Client: A methionine on a target helix sits in the middle of this site, surrounded by nanobody side chains. The target is a bacterial HMA domain-containing protein.

Target sequence: MAQVKKVTLNIQGMHCNSCASGIQMVLQSTDGVLNASANYDAKKGEVEFDEERTNIDAILKAIEQLGYKAMPQ

Starting nanobody: EVQLLESGGGEVQPGGSLRLSCAASGFTISGNVMSWYRQAPGKQREWVSTISKTGRTKYAESVKGRFTISRDNAKNTLYLQMSSLRAEDTAVYYCATLTRDDDDDDGDLKMYWGQGTLVTVKP

Predicted complex (target, then binder):
């Protein structure tokens, strides 16, 4: 069975609404991520992923490629 | 210089079909993640679909089963095939990519946008 987990992320470094789109795009392209969104005004992201294919550390590293810092809530 | 140019928008009847194109220059689409976004009047820009570097596709729930993202690497062009169109699909559609500046290999990924193409689904 897939081990689906949903995690809320606190995200630092976003300066505009386009930054949230970039986070969503990188996560939607990441293997094992089932769904993702980000909200600039709230400085948060949400990610749903399959723990058999990925993990929270890989997700955080994907976000860091954009220059942001993310941590689980 | 990274450039994205959308085309193919227009007016269509409910239930109709339309194919959007996004011509890319300054980078190779096969090596980069590509997405479509849309923005309806008075709303925030919303994610529609993504195709990964390896060709894996994902869709927003609101368009799943009706829209298909694809690419033609020989033409360096991204497509969005839209079918079963509804009034709520009316929006400006944007092509987007994440890539690094050409001289900044150790820099952060940046998001690039096209100028958009308007799709109007008549009520």
């Amino acid at each position: 069975m897939a081990q689906v987990k949903k995690v809320t992320l606190n995200i630092q470094g976003m300066h505009c609404n386009s930054c949230a789109s970039g986070i969503q795009m990188v996560l939607q392209s990441t293997d094992g991520v089932l769904n993702a969104s980000a909200n600039y005004d709230a400085k948060k992201g949400e990610v749903e992923f399959d723990e058999e294919r990925t993990n929270i550390d890989a997700i955080l590293k994907a976000i860091e490629q954009l220059g942001y810092k993310a941590m689980p809530q | 210089e990274v450039q994205l140019l959308e085309s193919g928008g227009g007016e269509v009847q409910p239930g109709g079909s339309l194919r959007l194109s996004c011509a890319a220059s300054g980078f190779t689409i096969s090596g980069n993640v590509m997405s479509w976004y849309r923005q309806a009047p008075g709303k925030q820009r919303e994610w529609v679909s993504t195709i990964s570097k390896t060709g894996r596709t994902k869709y927003a729930e609101s368009v799943k089963g009706r829209f298909t993202i694809s690419r033609d690497n020989a033409k360096n062009t991204l497509y969005l095939q839209m079918s079963s169109l509804r009034a709520e699909d009316t929006a400006v559609y944007y092509c987007a990519t994440l890539t690094r500046d050409d001289d900044d290999d150790d820099g952060d990924l940046k998001m690039y946008w096209g100028q958009g193409t308007l799709v109007t689904v008549k009520p």

Consultant: That is target M25, met by binder V33, S35, L98 and M111. Numbering is sequential along each chain, with no antibody scheme. All structures and binding changes here are computed predictions, not measurements.

Client: Does T50V+R56L show enhanced affinity over the start?

Consultant: Yes, predicted affinity is enhanced, making this the baseline. In CDR2, V50 keeps threonine's contact with target S29 and adds Q28. L56 gives up a hydrogen bond to the target S29 backbone and only grazes D31. Better nonpolar packing may outweigh that loss, but neither edit is isolated.

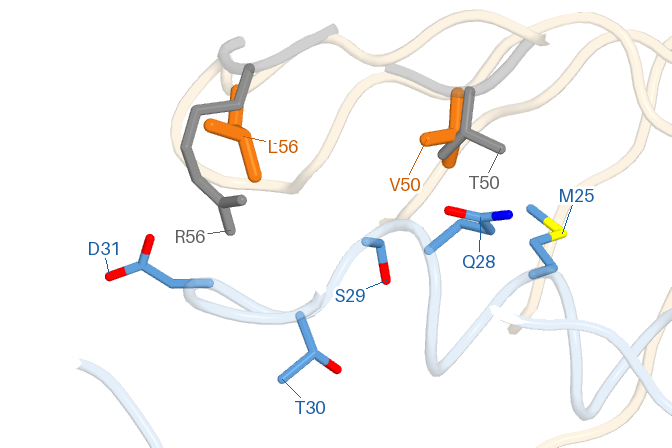
T50V+R56L near target Q28, S29 and D31, with old side chains gray, new ones orange and target residues blue. Dashes in these pictures mark polar contacts in a single prediction; the text counts only contacts that most of the models share.

Client: Would V50S+L109N make binding worse or better?

Consultant: Far worse, in the prediction. Binder V50 lies against target Q28 and S29, and L109, in CDR3, against target Q65. Making both polar may undermine that packing, though no reliable pose emerges.

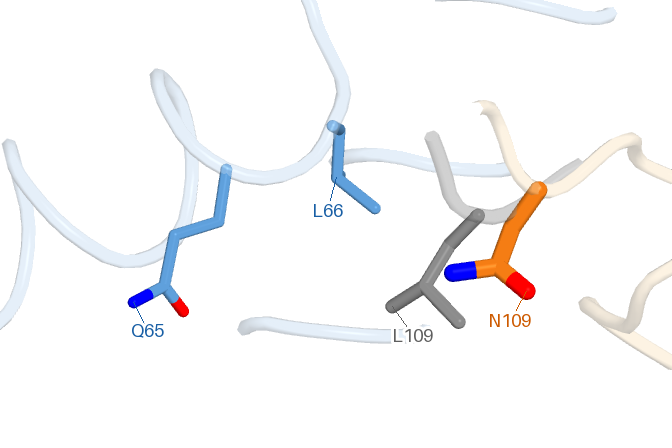
L109N beside target Q65 and L66.

Client: Would K58Q likely compromise the hold?

Consultant: Yes, a severe loss is expected. K58, in CDR2, hydrogen-bonds to the backbone of target Q28 and V33. The variant cannot be placed confidently, but lysine's long reach and charged tip probably suit those backbone carbonyls.

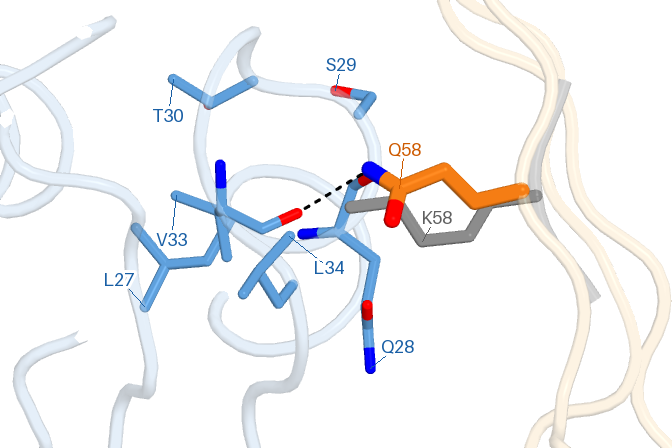
K58Q near target Q28 and V33.

Client: What verdict would you give D108Y?

Consultant: Favourable; predicted binding goes up, and the edit joins the baseline. This CDR3 position keeps target L66 and G67 and gains Q65. An aromatic ring plausibly covers that uncharged patch better than a carboxylate.

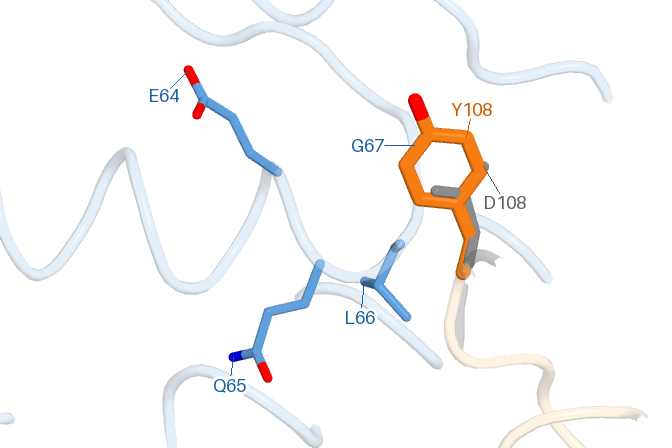
D108Y beside target Q65, L66 and G67.

Client: Should I expect L98I+L109K to leave binding intact?

Consultant: Expect a large change for the worse. In CDR3, I98 retains target M25, V26 and L66 and adds G22. K109 keeps the backbone hydrogen bond with target Q65 but trades packing for another hydrogen bond. Altered branching or the new charge could be responsible.

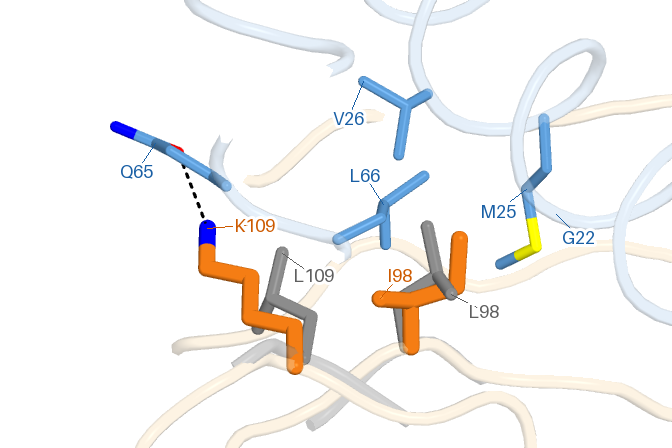
L98I+L109K near target M25, V26, Q65 and L66.

Client: Does Y108N+M111S make this a weaker binder?

Consultant: Yes, much weaker as modelled. In the baseline's CDR3, Y108 covers target Q65, L66 and G67, while M111 rests on target S21, G22 and M25. Smaller, polar side chains probably give up much of that packing, but the variant has no reliable pose, and neither edit can be singled out.

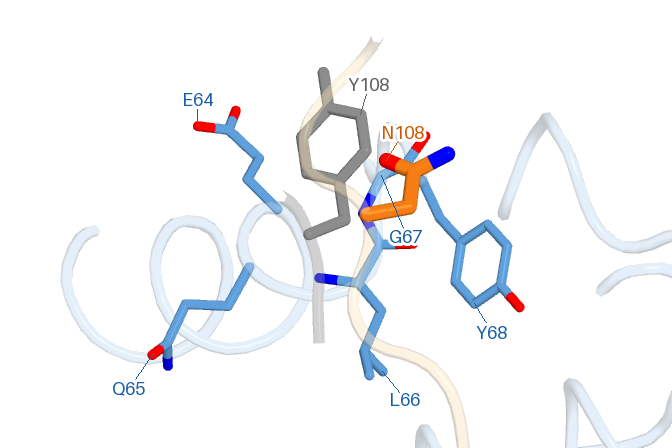
Y108N near target Q65, L66 and G67, with the variant laid onto the baseline's pose.

Client: Does L98V enhance affinity over the baseline?

Consultant: No, predicted affinity is greatly diminished. Valine still meets target M25 and V26 but misses L66, which binder L109 now touches. Leucine's length and shape seem to fit best between these target helices.

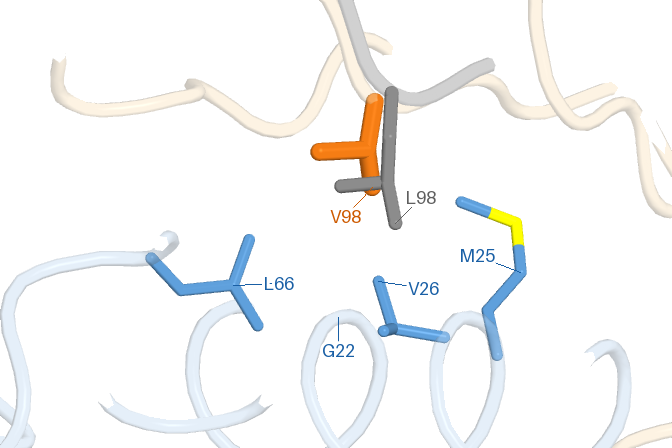
L98V near target M25, V26 and L66.

Client: Hypothetically, is V50T+Y108L worse or better at binding?

Consultant: Worse, by prediction. T50 touches target Q28 and S29 as valine does, while L108 keeps target L66 and G67 but loses Q65. Either that loss or threonine's polarity could matter.

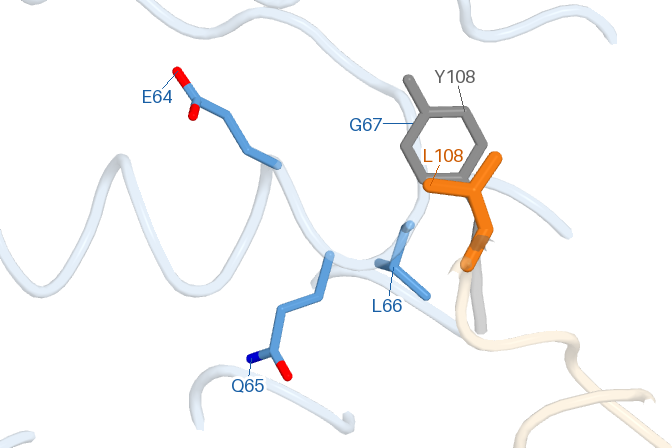
Y108L beside target Q65, L66 and G67.

Client: Would L56R+T97V compromise the hold?

Consultant: Unlikely; the modelled hold is about the same, so the baseline stays. R56 forms a salt bridge with target D31, and CDR3 position 97 only brushes target M25 either way. Binder K58 and A96 also gain contacts, so added contacts need not bring a benefit.

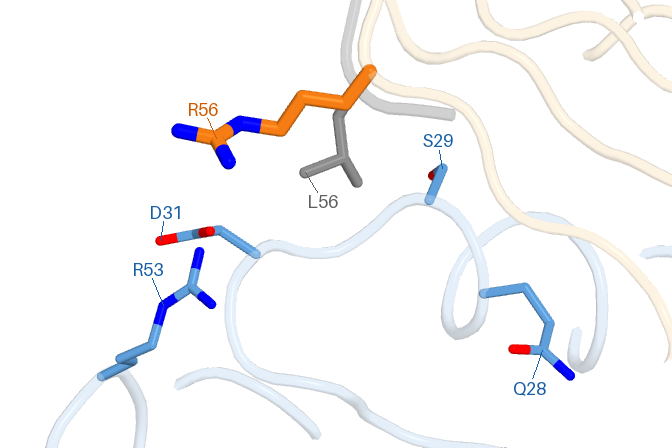
L56R near target Q28, S29 and D31.

Client: What is your verdict on M111I?

Consultant: Favourable; computed binding rises, and the edit is carried forward. In CDR3, I111 keeps target S21, G22 and M25 and adds S18. Binder Y37 gains a hydrogen bond to target Q24, and both Y37 and A96 now meet target M25. Binder V33 lets go of that methionine, and L98 of target L66. The stiffer, branched side chain may seat the helix better.

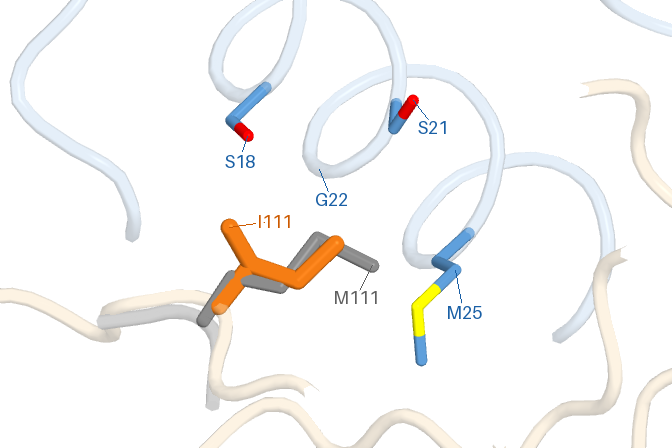
M111I beside target S18, S21, G22 and M25.

Client: Does V33N+Y108W leave binding intact, or change it?

Consultant: It changes predicted binding greatly for the worse, with no dependable pose. Binder V33, in CDR1, rests on target S29, and Y108 on target Q65 through G67. Added polarity at one or bulk at the other may disrupt the fit.

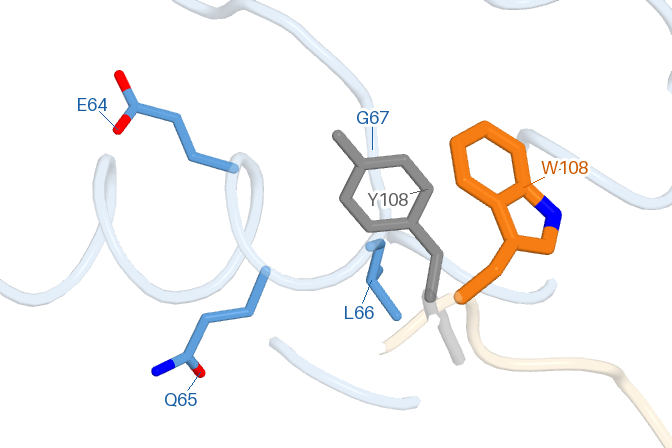
Y108W near target Q65, L66 and G67.

Client: Is the L109A variant a weaker binder?

Consultant: Yes, it is predicted to be far weaker. Alanine loses both the packing and the backbone hydrogen bond with target Q65, and binder Y108 loses that residue too. A larger side chain probably holds this loop in position.

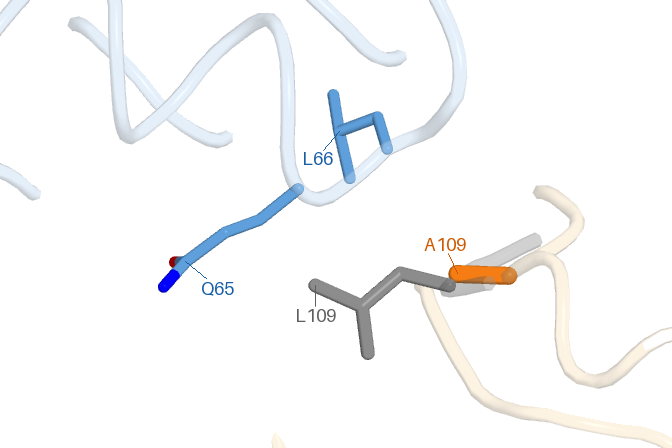
L109A beside target Q65 and L66.

Client: Does V50Q+L109Y enhance affinity?

Consultant: No, modelled affinity falls sharply. Y109 preserves leucine's contacts with target Q65. Q50 swaps packing against target Q28 and S29 for a hydrogen bond to Q28, while binder V33, S52 and K58 lose packing there too. The disturbance appears centred on position 50.

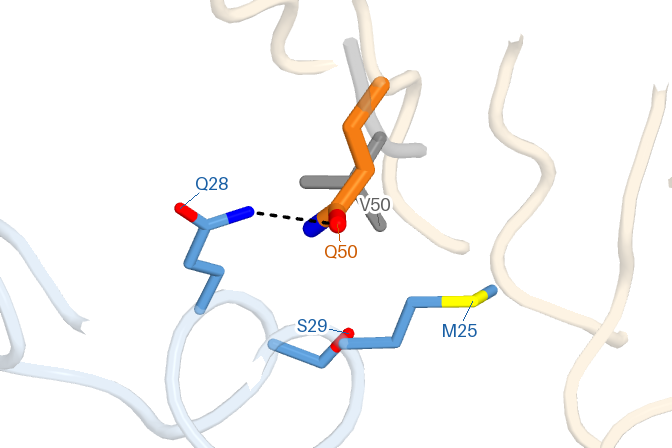
V50Q near target M25, Q28 and S29.

Client: Would L109Y alone make binding worse or better?

Consultant: Neither, by prediction, and the baseline keeps leucine. Tyrosine maintains the backbone bond and packing with target Q65. That tolerance points to V50Q as the damaging edit in the previous trial.

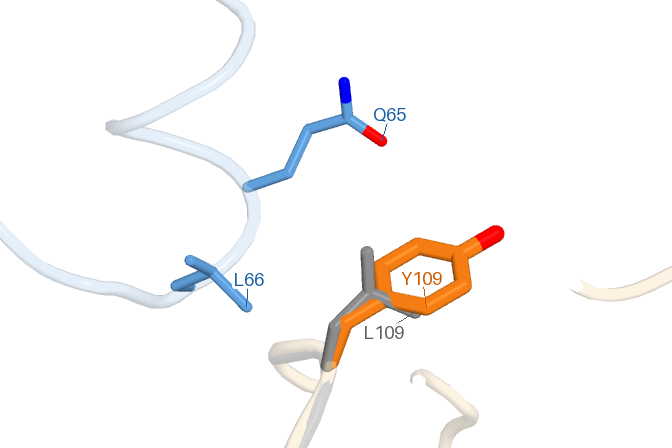
L109Y beside target Q65 and L66.

Client: Is K58Y likely to compromise the hold?

Consultant: Yes, the computed hold loosens greatly, and the pose is uncertain. Like glutamine, tyrosine lacks the charged amine that probably anchors lysine to the backbone of target Q28 and V33.

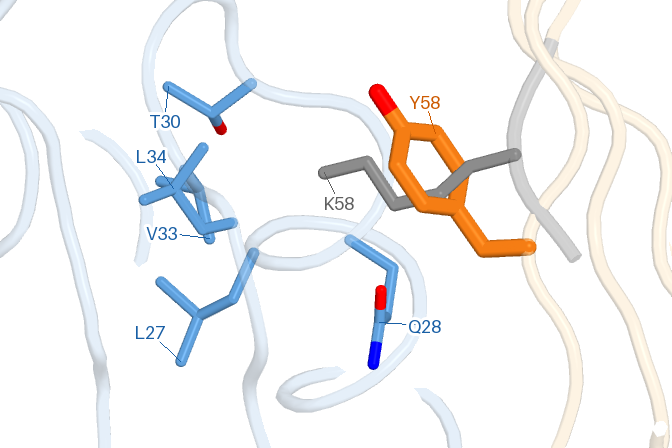
K58Y near target Q28, V33 and L34.

Client: How would you judge V50Y?

Consultant: Unfavourable; predicted binding drops steeply. Y50 touches target Q28 but loses S29, as does binder S52, and K58 loses its grip on target Q28. The ring seems too large for this space.

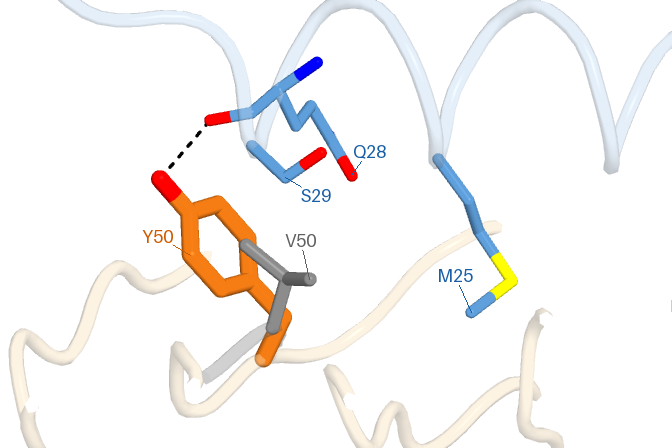
V50Y near target M25, Q28 and S29.

Client: Should I expect V50A+S52G to change binding?

Consultant: Yes, expect a large change for the worse. Both CDR2 residues contact target S29 in the baseline. Trimming them may leave a gap or loosen the loop, but there is no trustworthy pose to confirm it.

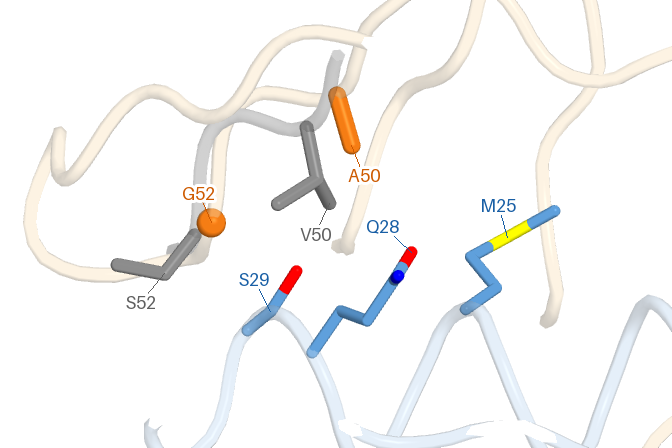
V50A+S52G near target Q28 and S29.

Client: Can you tell me whether V33T+S52T makes this a weaker binder?

Consultant: Yes, it is weaker as modelled. Both threonines keep target S29, and T33 adds target M25. However, binder Y37 and A96 lose that methionine, and Y37 loses its bond to target Q24, suggesting a less favourable seating of the helix.

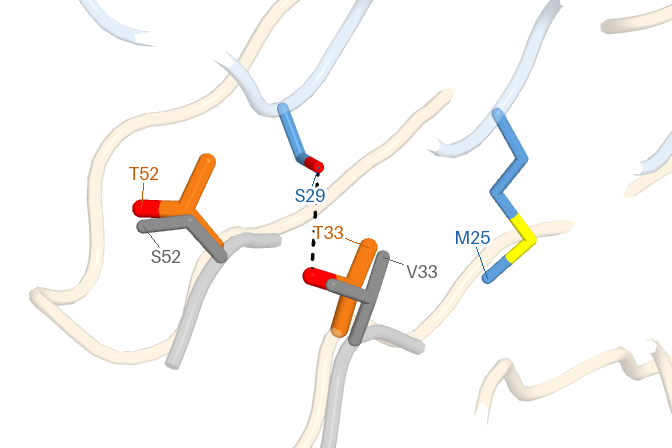
V33T+S52T beside target M25 and S29.

Client: Which design is best overall?

Consultant: The one carrying T50V+R56L+D108Y+M111I. It is predicted to bind far better than the start, with a confidently modelled interface.

Final sequence: EVQLLESGGGEVQPGGSLRLSCAASGFTISGNVMSWYRQAPGKQREWVSVISKTGLTKYAESVKGRFTISRDNAKNTLYLQMSSLRAEDTAVYYCATLTRDDDDDDGYLKIYWGQGTLVTVKP

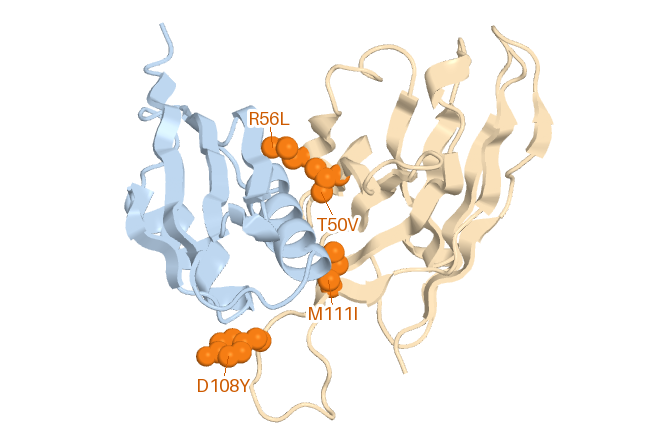
The final complex, with the target pale blue, the binder pale orange and side chains that differ from the start as orange spheres.

Client: What does this target want from a binder?

Consultant: The predictions favour closely fitted nonpolar side chains around target M25, notably binder L98 and I111. Framework Y37, W47 and W113 line the same helix, though no trial varies them. Against target Q28 and S29, the predictions favour a compact valine at binder position 50, with V33 and S52 retained nearby and K58 reaching the target backbone. At target Q65 through G67, they favour binder Y108 and a sizeable packing residue at 109, either leucine or tyrosine. Binder position 56 seems more forgiving.

They argue against replacing K58, shortening L98 or L109, or putting a bulky or polar side chain at position 50.